The binder covered a mostly helical surface of the ribonuclease VapC, where neighbouring helices lay beside a strand and a short loop. The binder was a nanobody (VHH) of 116 residues.

Target sequence: MVKALFDTNILIDYLGGVESARTELGRYDYRAISTISWMEVLVGTSSHDEAAMRAWLSSFDVIALDEAVANRAVTIRQERRIRLPDAIVWASAQVNGLLLVSRNTKDFPATEPGVRVPYQI

Starting nanobody: QVQLQESGGGLVQAGGSLRLSCVASGRISSDSVMVWFRQAPGKERKFVAAIRKEKLYYAESVKGRFTISRDNAKNTVHLQMNSLKPEDTAVYYCHSLDPRPFEEYWGKGTQVTVSS

This is the structural model for those sequences.
């Protein structure tokens, strides 16, 4: 049974009505997001919609930016020149043994272990 | 297939109270997010309140006046609406989002009319 962590772009796709994103979310019995993705969705949300968005985000397990994730993110940032927010997303998946699901192939190449690129728009 | 049935709507004077109920006709996970939305004539459907387990969420316009609650044993969600105002007039919809499996359901709505 595969457990997944979704990058922000998959969440935005779903909220925008992209059918492939809905299908992708439905593949997994366990769905997680990083604290970064939680923040990025809420930053883009109007104050009018904030409570609704917080309720929807509560349907995911939110991976905390704890010491283990932070340390791993530092290492990723140093080795790959990935911006720190993306490094935290990747670290959240790696530390917790989760499949990283993202359309961001520049920062998360499909050839990397534990990375899935589920569709293109 | 889950079907959601709302009840408890009606006509009430400003300042009055109503209690809405939403009963599911099939299995709804205790992990589901249960939501109330409302839609006034000619306007977009707007979020009112949501509940998941013990966590409660309210639109600012209803905070302190509305209370959402859930009875998992009876497969029912309630919306207690106090201090009603004419601007609360709308069709109220029940919505279920089950994250495991990822499934969404909508009720057909119940009319609430608040007279001044």
């Amino acid at each position: 049974m595969v457990k997944a962590l979704f990058d922000t772009n998959i969440l935005i796709d779903y909220l925008g009505g992209v059918e492939s994103a809905r299908t992708e979310l439905g593949r997994y019995d366990y769905r997680a997001i990083s604290t970064i993705s939680w923040m990025e969705v809420l930053v883009g949300t109007s104050s009018h919609d904030e409570a609704a968005m917080r309720a929807w985000l509560s349907s995911f397990d939110v991976i905390a930016l704890d010491e283990a994730v932070a340390n791993r993110a530092v290492t990723i940032r140093q080795e790959r020149r990935i911006r720190l927010p993306d490094a935290i997303v990747w670290a959240s998946a790696q530390v917790n043994g989760l499949l990283l699901v993202s359309r961001n192939t520049k920062d998360f190449p499909a050839t990397e272990p534990g990375v899935r690129v589920p569709y293109q728009i | 297939q889950v079907q959601l049935q709302e009840s408890g709507g009606g006509l009430v004077q400003a300042g009055g109270s109503l209690r809405l109920s939403c009963v599911a006709s099939g299995r709804i996970s205790s992990d589901s997010v249960m939501v109330w939305f409302r839609q006034a004539p000619g306007k977009e459907r707007k979020f009112v309140a949501a509940i998941r387990k013990e966590k409660l969420y309210y639109a600012e316009s209803v905070k302190g006046r509305f209370t959402i609650s859930r009875d998992n044993a009876k497969n029912t969600v309630h919306l207690q609406m106090n201090s009603l105002k004419p601007e609360d007039t709308a069709v109220y919809y029940c919505h279920s989002l089950d994250p495991r499996p990822f499934e969404e359901y909508w009720g057909k709505g119940t009319q609430v009319t608040v007279s001044s």

Residues were numbered sequentially along each chain, with no antibody numbering scheme. Every structure and every effect on binding was a computational judgement of a predicted interface, not a measurement. Each candidate carried mutations in the nanobody and was compared with the baseline, the best design up to that point.

The first candidate combined Ala50Pro in CDR2 with Leu97Val and Phe102Asp in CDR3. Ala50 had grazed target Ala55, Leu97 had grazed target Trp56 and Ser59, and Phe102 had rested against target Tyr14, Gly26 and Arg31. The mutations were predicted to destabilize the complex severely, and no reliable pose emerged. Replacing a packed aromatic ring with a small charged group may have been costly, though the proline could also have distorted CDR2.

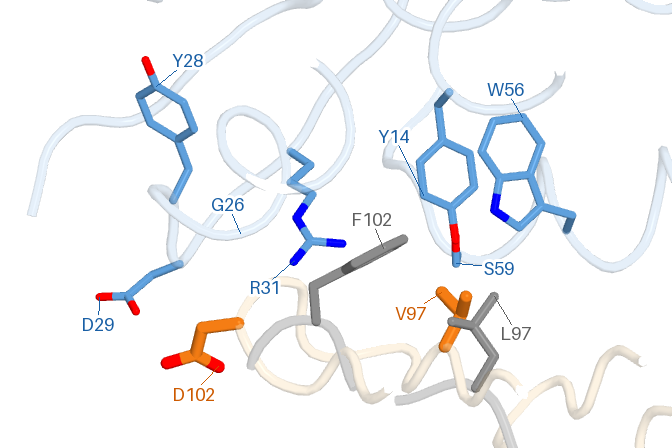
Phe102Asp and Leu97Val near target Tyr14, Gly26, Arg31, Trp56 and Ser59, with old side chains in gray, new ones in orange and target residues in blue. Only one of the repeated predictions is pictured each time, with dashes for its possible hydrogen bonds; some don't hold up in repeat predictions, and the text doesn't count them.

Arg52Gly removed a CDR2 side chain that had leaned on target Ser58, at a position that also hydrogen-bonded to the serine's backbone. This candidate was predicted to bind more weakly, and its placement was uncertain. Glycine has no side chain to offer Ser58 and makes a loop more flexible, either of which could explain the loss.

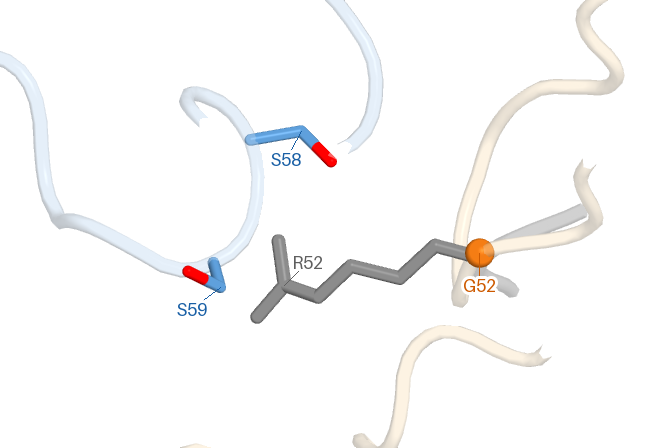
Arg52Gly beside target Ser58 and Ser59.

Arg100Lys and Phe102Ile came together in CDR3, where Arg100 had formed a salt bridge with target Asp61 and Phe102 had lain against target Tyr14, Gly26 and Arg31. Predicted binding was much weaker, with no dependable pose. The mutations preserved charge and hydrophobicity respectively, so side-chain shape probably mattered at one or both sites.

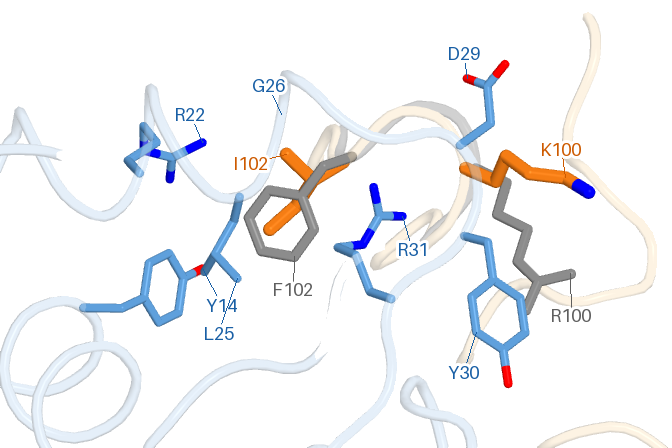
Phe102Ile and Arg100Lys, overlaid on the baseline pose, near target Tyr14, Arg22, Gly26 and Arg31.

Glu103Arg reversed the charge of a CDR3 residue that had no lasting contact with the target. Predicted stability was essentially unchanged, and the mutation was not kept. Arg103 found no steady partner either. Elsewhere, binder Pro101 settled against target Asp29, while Pro99 lost its contacts with target Arg31 and Ser59, and Phe102 left target Tyr14. The loop seemed to trade contacts without net benefit.

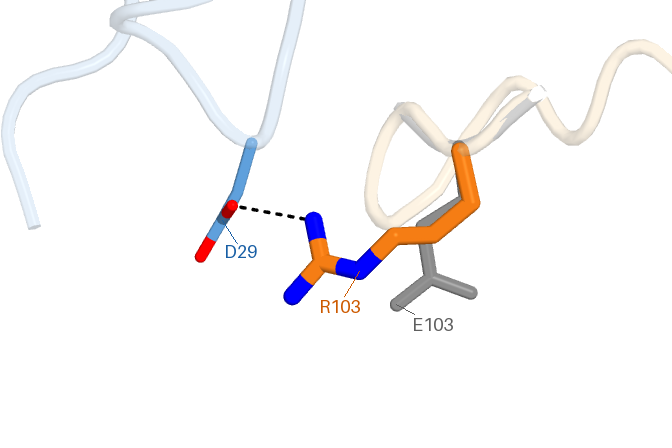
Glu103Arg with target Asp29, the old binder overlaid on the new pose.

Arg52Tyr, Pro99Ile and Phe102Asp altered both CDR2 and CDR3. Arg52 had held target Ser58, Pro99 had touched target Ser59 and made a backbone hydrogen bond to target Arg31, and Phe102 had covered the patch around target Tyr14. The set was predicted to be strongly destabilizing and gave no clear pose. Several contacts were disturbed at once, so the cost could not be assigned to one mutation.

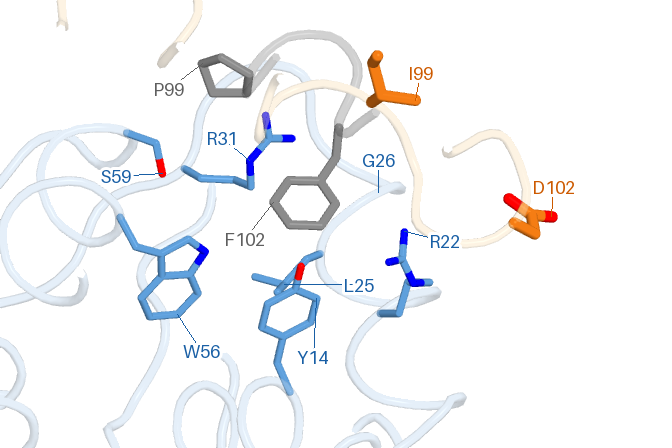
Pro99Ile and Phe102Asp, overlaid on the baseline pose, near target Tyr14, Arg31, Trp56 and Ser59.

Another CDR3 candidate carried Leu97Ile, Pro101Leu and Glu104Ile. Leu97 had only brushed target Trp56 and Ser59, and Pro101 target Arg31, whereas Glu104 had made a hydrogen bond to target Tyr14 and a salt bridge with target Arg22. It was predicted to bind far more weakly and could not be placed reliably. Isoleucine can make neither of the glutamate's polar interactions, a plausible part of the loss.

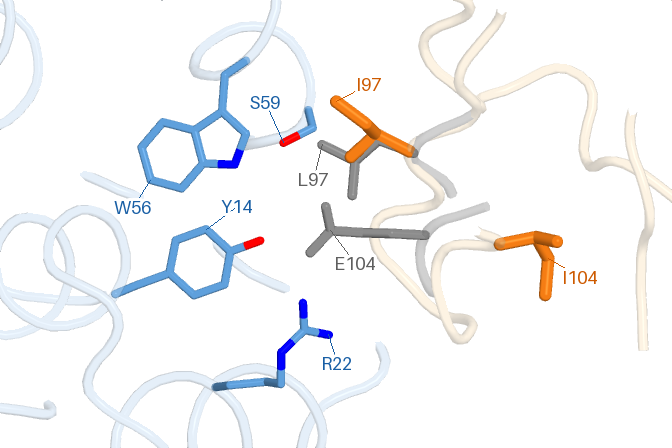
Glu104Ile and Leu97Ile, overlaid on the baseline pose, near target Tyr14, Arg22, Trp56 and Ser59.

Val33Ile in CDR1 was combined with Pro101Asn and Glu103Arg. Val33 had sat against target Ala55, Pro101 had skimmed target Arg31, and Glu103 had had no steady partner. The combination was predicted to stabilize the complex, and all three mutations entered the baseline. Ile33 still met target Ala55, Asn101 lightly touched target Gly26, and Arg103 remained unpaired. Binder Phe102 gained packing against target Trp56 and Phe60. Better seating of this ring may have supplied the gain, but no single mutation could be credited.

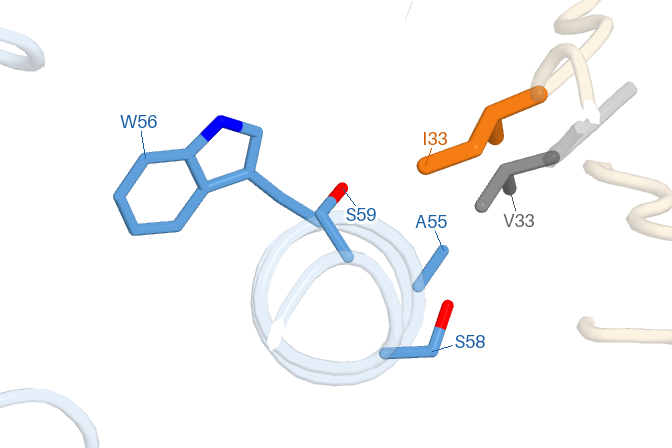
Val33Ile beside target Ala55, Trp56, Ser58 and Ser59.

Ile33Met, Tyr57His and Arg103Asp touched all three CDRs. Ile33 had contacted target Ala55, Tyr57 had lain on target Arg54 and Ala55, and Arg103 had been free of the target. The predicted result was a much less stable complex with no trustworthy pose. Flexible methionine and the smaller, more polar histidine may have covered the target helix less well.

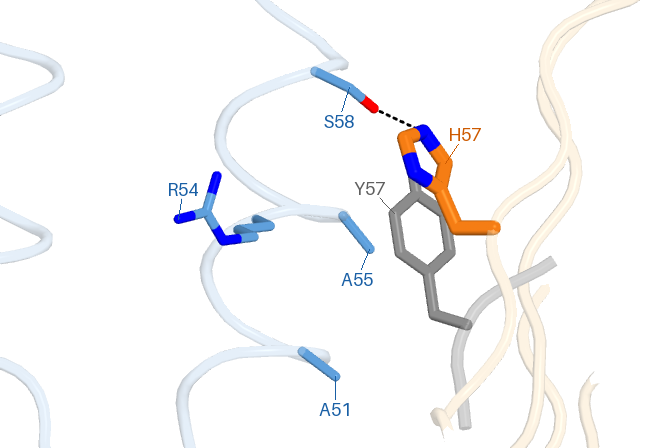
Tyr57His near target Ala51, Arg54, Ala55 and Ser58.

Ile33Val, a reversion at the contact with target Ala55, was paired with Lys55Glu at a CDR2 position that had made no steady contact. The pair was predicted to bind much more weakly, and the pose became uncertain. Valine had been compatible with the starting pose, so the contacts did not explain a drop this large.

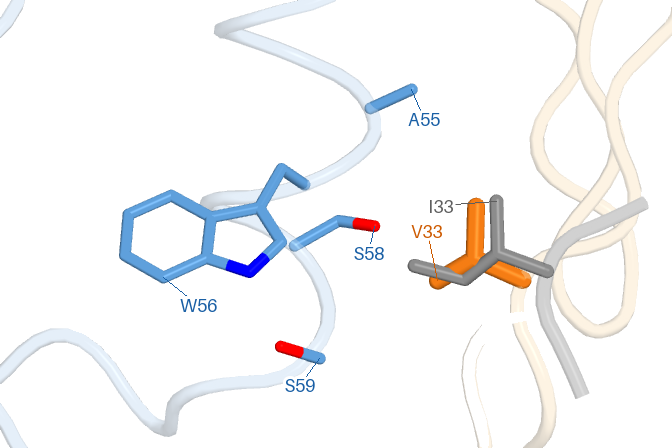
Ile33Val beside target Ala55, Trp56, Ser58 and Ser59.

Arg52Lys, Tyr57Ser and Arg100Ile followed. Arg52 had bonded to target Ser58, Tyr57 had covered target Arg54 and Ala55, and Arg100 by now only skimmed target Arg31. A large destabilization was predicted, with no settled pose. Serine cannot replace the broad face of a tyrosine, and lysine offers fewer hydrogen-bonding options than arginine, so CDR2 may have lost its hold.

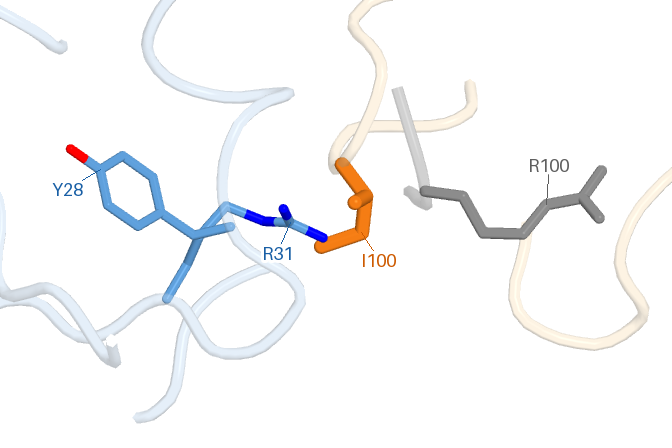
Arg100Ile, overlaid on the baseline pose, near target Tyr28 and Arg31.

Arg52Asn and Tyr58Phe both fell in CDR2. Arg52 had engaged target Ser58, and binder Tyr58 had just reached target Ala51. This candidate was predicted to bind more tightly, and both mutations were carried forward. Asn52 kept the hydrogen bond to the backbone of target Ser58 and added one to its side chain, while Phe58 remained marginal. A short amide, able to donate and accept, seemed well matched to the serine.

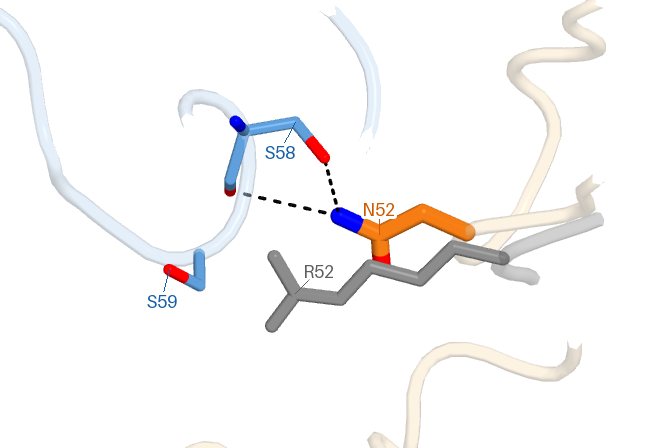
Arg52Asn beside target Ser58 and Ser59.

Ala50Ile and Asn52Phe enlarged a residue that had grazed target Ala55 and another that had hydrogen-bonded to target Ser58. They were predicted to destabilize the complex greatly, leaving no credible pose. The phenylalanine side chain cannot form those hydrogen bonds, and either bulky group might have crowded the helix.

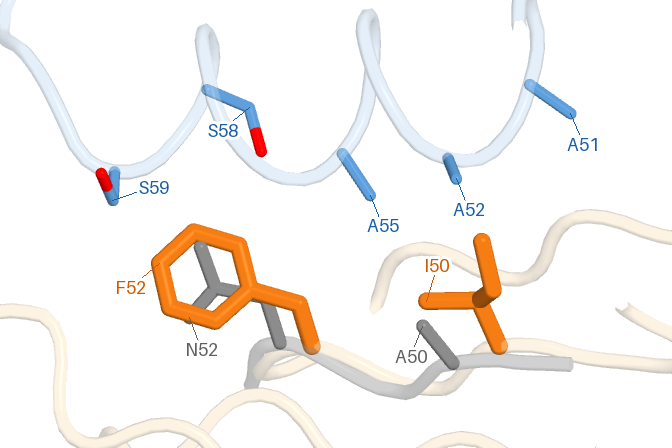
Asn52Phe and Ala50Ile near target Ala51, Ala52, Ala55, Ser58 and Ser59.

Arg100Phe and Glu104Phe put aromatic rings into CDR3. Arg100 had brushed target Gly26 and Arg31, and Glu104 had hydrogen-bonded to target Tyr14. The candidate was predicted to bind much more weakly, in a different pose. Phe100 lay against target Tyr14, Gly17, Val18, Glu19 and Arg22, with a backbone hydrogen bond to Gly17, and Phe104 met target Asp49. These contacts apparently did not make up for the original arrangement.

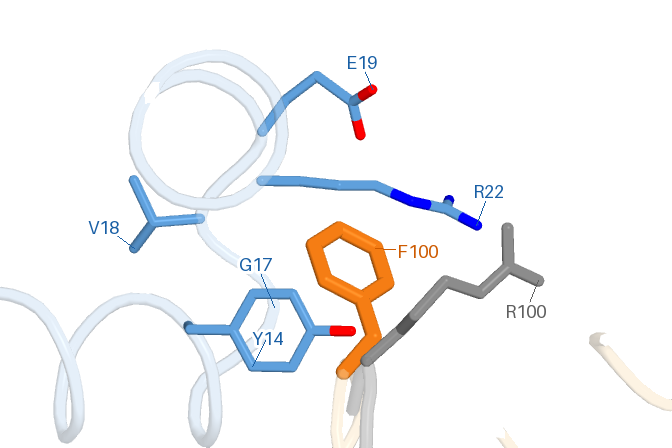
Arg100Phe near target Tyr14, Gly17, Val18, Glu19 and Arg22, the old binder overlaid on the new pose.

Pro99Ala changed the CDR3 residue whose backbone had hydrogen-bonded to target Arg31. It was predicted to stabilize the complex and joined the baseline. Ala99 made the same bond, so that contact did not explain the gain. Removing the proline ring may have let the loop settle more comfortably.

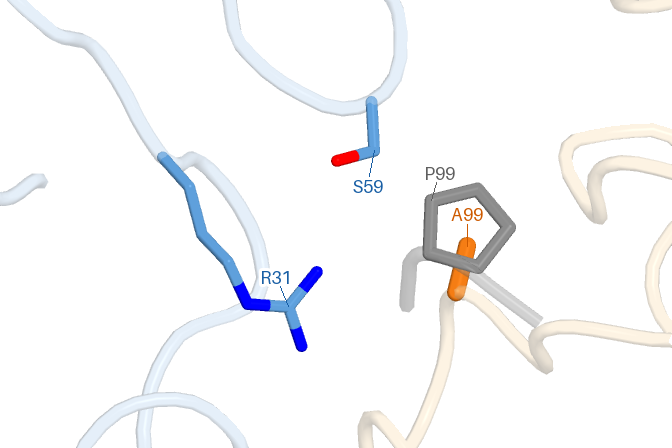
Pro99Ala beside target Arg31 and Ser59.

Asn52Pro replaced the amide that had bonded to the backbone and side chain of target Ser58. Much weaker binding was predicted. Pro52 only grazed the serine, and binder Phe102 lost its packing on target Ser59, although Arg100 and Phe102 gained backbone hydrogen bonds to target Arg31 and Tyr14 respectively. As with glycine, losing the polar side chain was the likely cost, perhaps compounded by proline's rigid backbone.

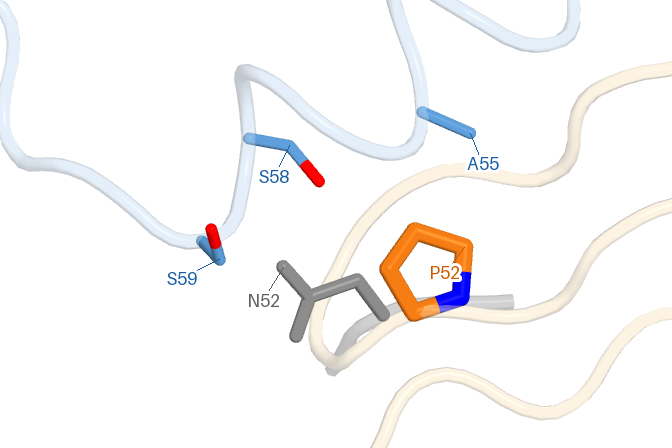
Asn52Pro beside target Ala55, Ser58 and Ser59.

Arg103Glu was tried with Glu104Met. In this baseline Arg103 had rested against target Arg22 despite their like charges, and Glu104 had bonded to target Tyr14. The pair was predicted to destabilize the complex sharply, and no firm pose was found. Any benefit of placing an acid near Arg22 may have been outweighed by the loss of the Glu104 hydrogen bond.

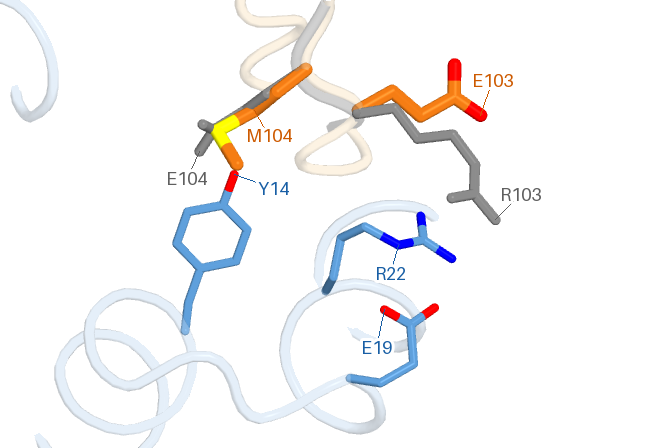
Arg103Glu and Glu104Met, overlaid on the baseline pose, near target Tyr14, Glu19 and Arg22.

Asn52Lys, Lys53Arg and Asn101Pro made up another candidate. Asn52 had bonded to target Ser58, Lys53 had lacked a steady contact, and the Asn101 backbone had hydrogen-bonded to target Arg22. Predicted binding fell steeply and the pose was unresolved. Lysine may have been a poor substitute at Ser58, and proline could have constrained the backbone facing Arg22.

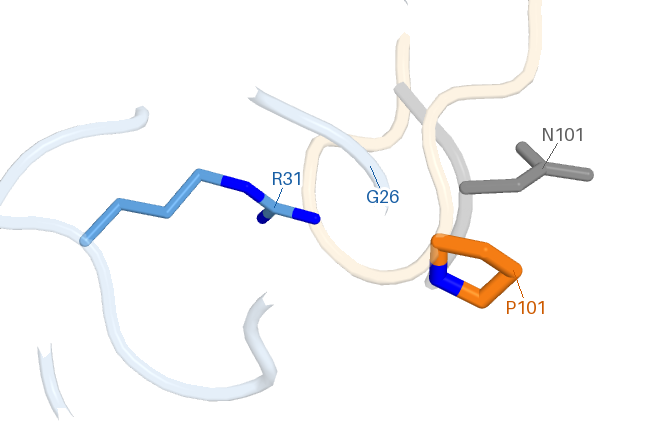
Asn101Pro, overlaid on the baseline pose, near target Gly26 and Arg31.

Phe58Tyr restored the hydroxyl on a binder ring that had scarcely reached target Ala51. It was predicted to leave binding about the same, and the baseline kept Phe58. Tyr58 made the same faint contact. This suggested that the earlier gain from Arg52Asn and Tyr58Phe had come mainly from the asparagine.

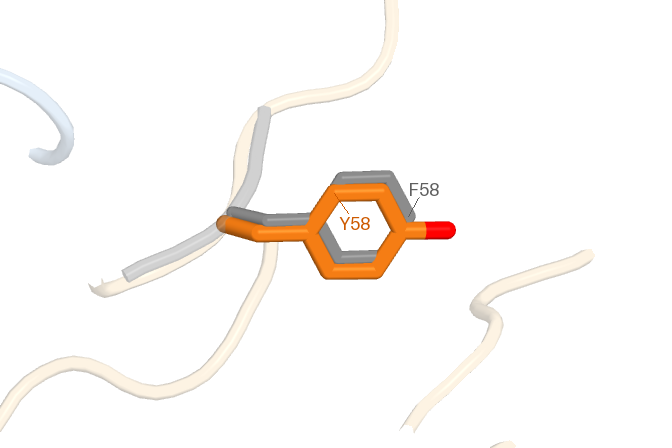
Phe58Tyr, with no target residue close enough to be drawn.

Tyr57His, Asn101Trp and Arg103Asp were introduced together. Tyr57 had lain across target Arg54, Ala55 and Ser58, while the Asn101 backbone and Arg103 had both met target Arg22. The candidate was predicted to bind far more weakly, without a convincing pose. Reduced helix coverage, a bulky tryptophan and the charge reversal could each have contributed.

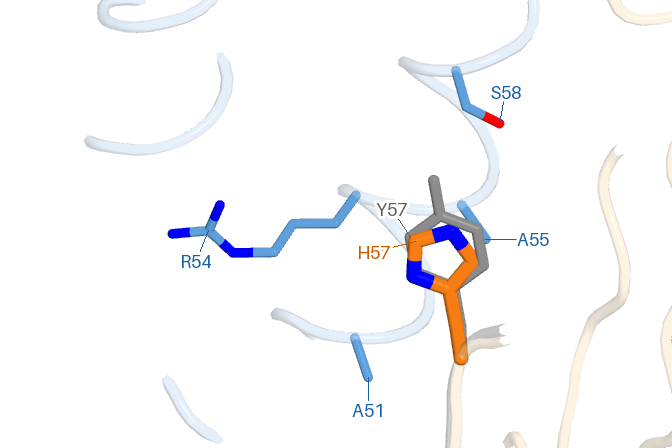
Tyr57His, overlaid on the baseline pose, near target Ala51, Arg54, Ala55 and Ser58.

The best design overall was the baseline reached with Pro99Ala. It carried Val33Ile, Arg52Asn, Tyr58Phe, Pro99Ala, Pro101Asn and Glu103Arg, and was predicted to bind much more tightly than the starting nanobody, with a confidently modelled interface.

Final nanobody: QVQLQESGGGLVQAGGSLRLSCVASGRISSDSIMVWFRQAPGKERKFVAAINKEKLYFAESVKGRFTISRDNAKNTVHLQMNSLKPEDTAVYYCHSLDARNFREYWGKGTQVTVSS

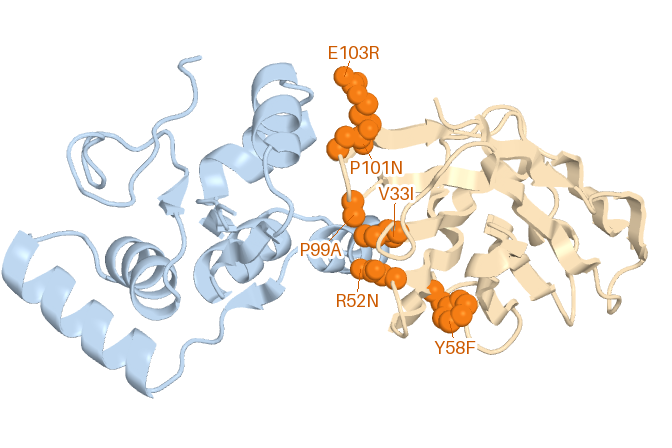
The whole final complex, with the target in pale blue, the binder in pale orange and side chains that differ from the start as orange spheres.

Along the target helix running from Ala51 to Ser59, the predictions favored close packing combined with a compact polar residue. Binder Asn52 hydrogen-bonded to target Ser58, Tyr57 covered target Arg54, Ala55 and Ser58, and Ile33 rested on target Ser59. Framework Phe47, which was never mutated, covered target Ala51 and Ala52. Binder position 58 accepted either phenylalanine or tyrosine.

In CDR3, the predictions favored an aromatic Phe102 seated among target Tyr14, Leu25, Arg31, Trp56, Ser59 and Phe60. Around it, Glu104 hydrogen-bonded to target Tyr14, and the backbones of Ala99 and Asn101 bonded to target Arg31 and Arg22 respectively. Alanine was preferred to proline at binder position 99, while Arg103 had shown no benefit on its own.

The clearest substitutions to avoid were glycine and proline at binder position 52. The predictions also disfavored every candidate that replaced Tyr57 or Phe102, or made position 104 nonpolar, although each of those carried other mutations as well.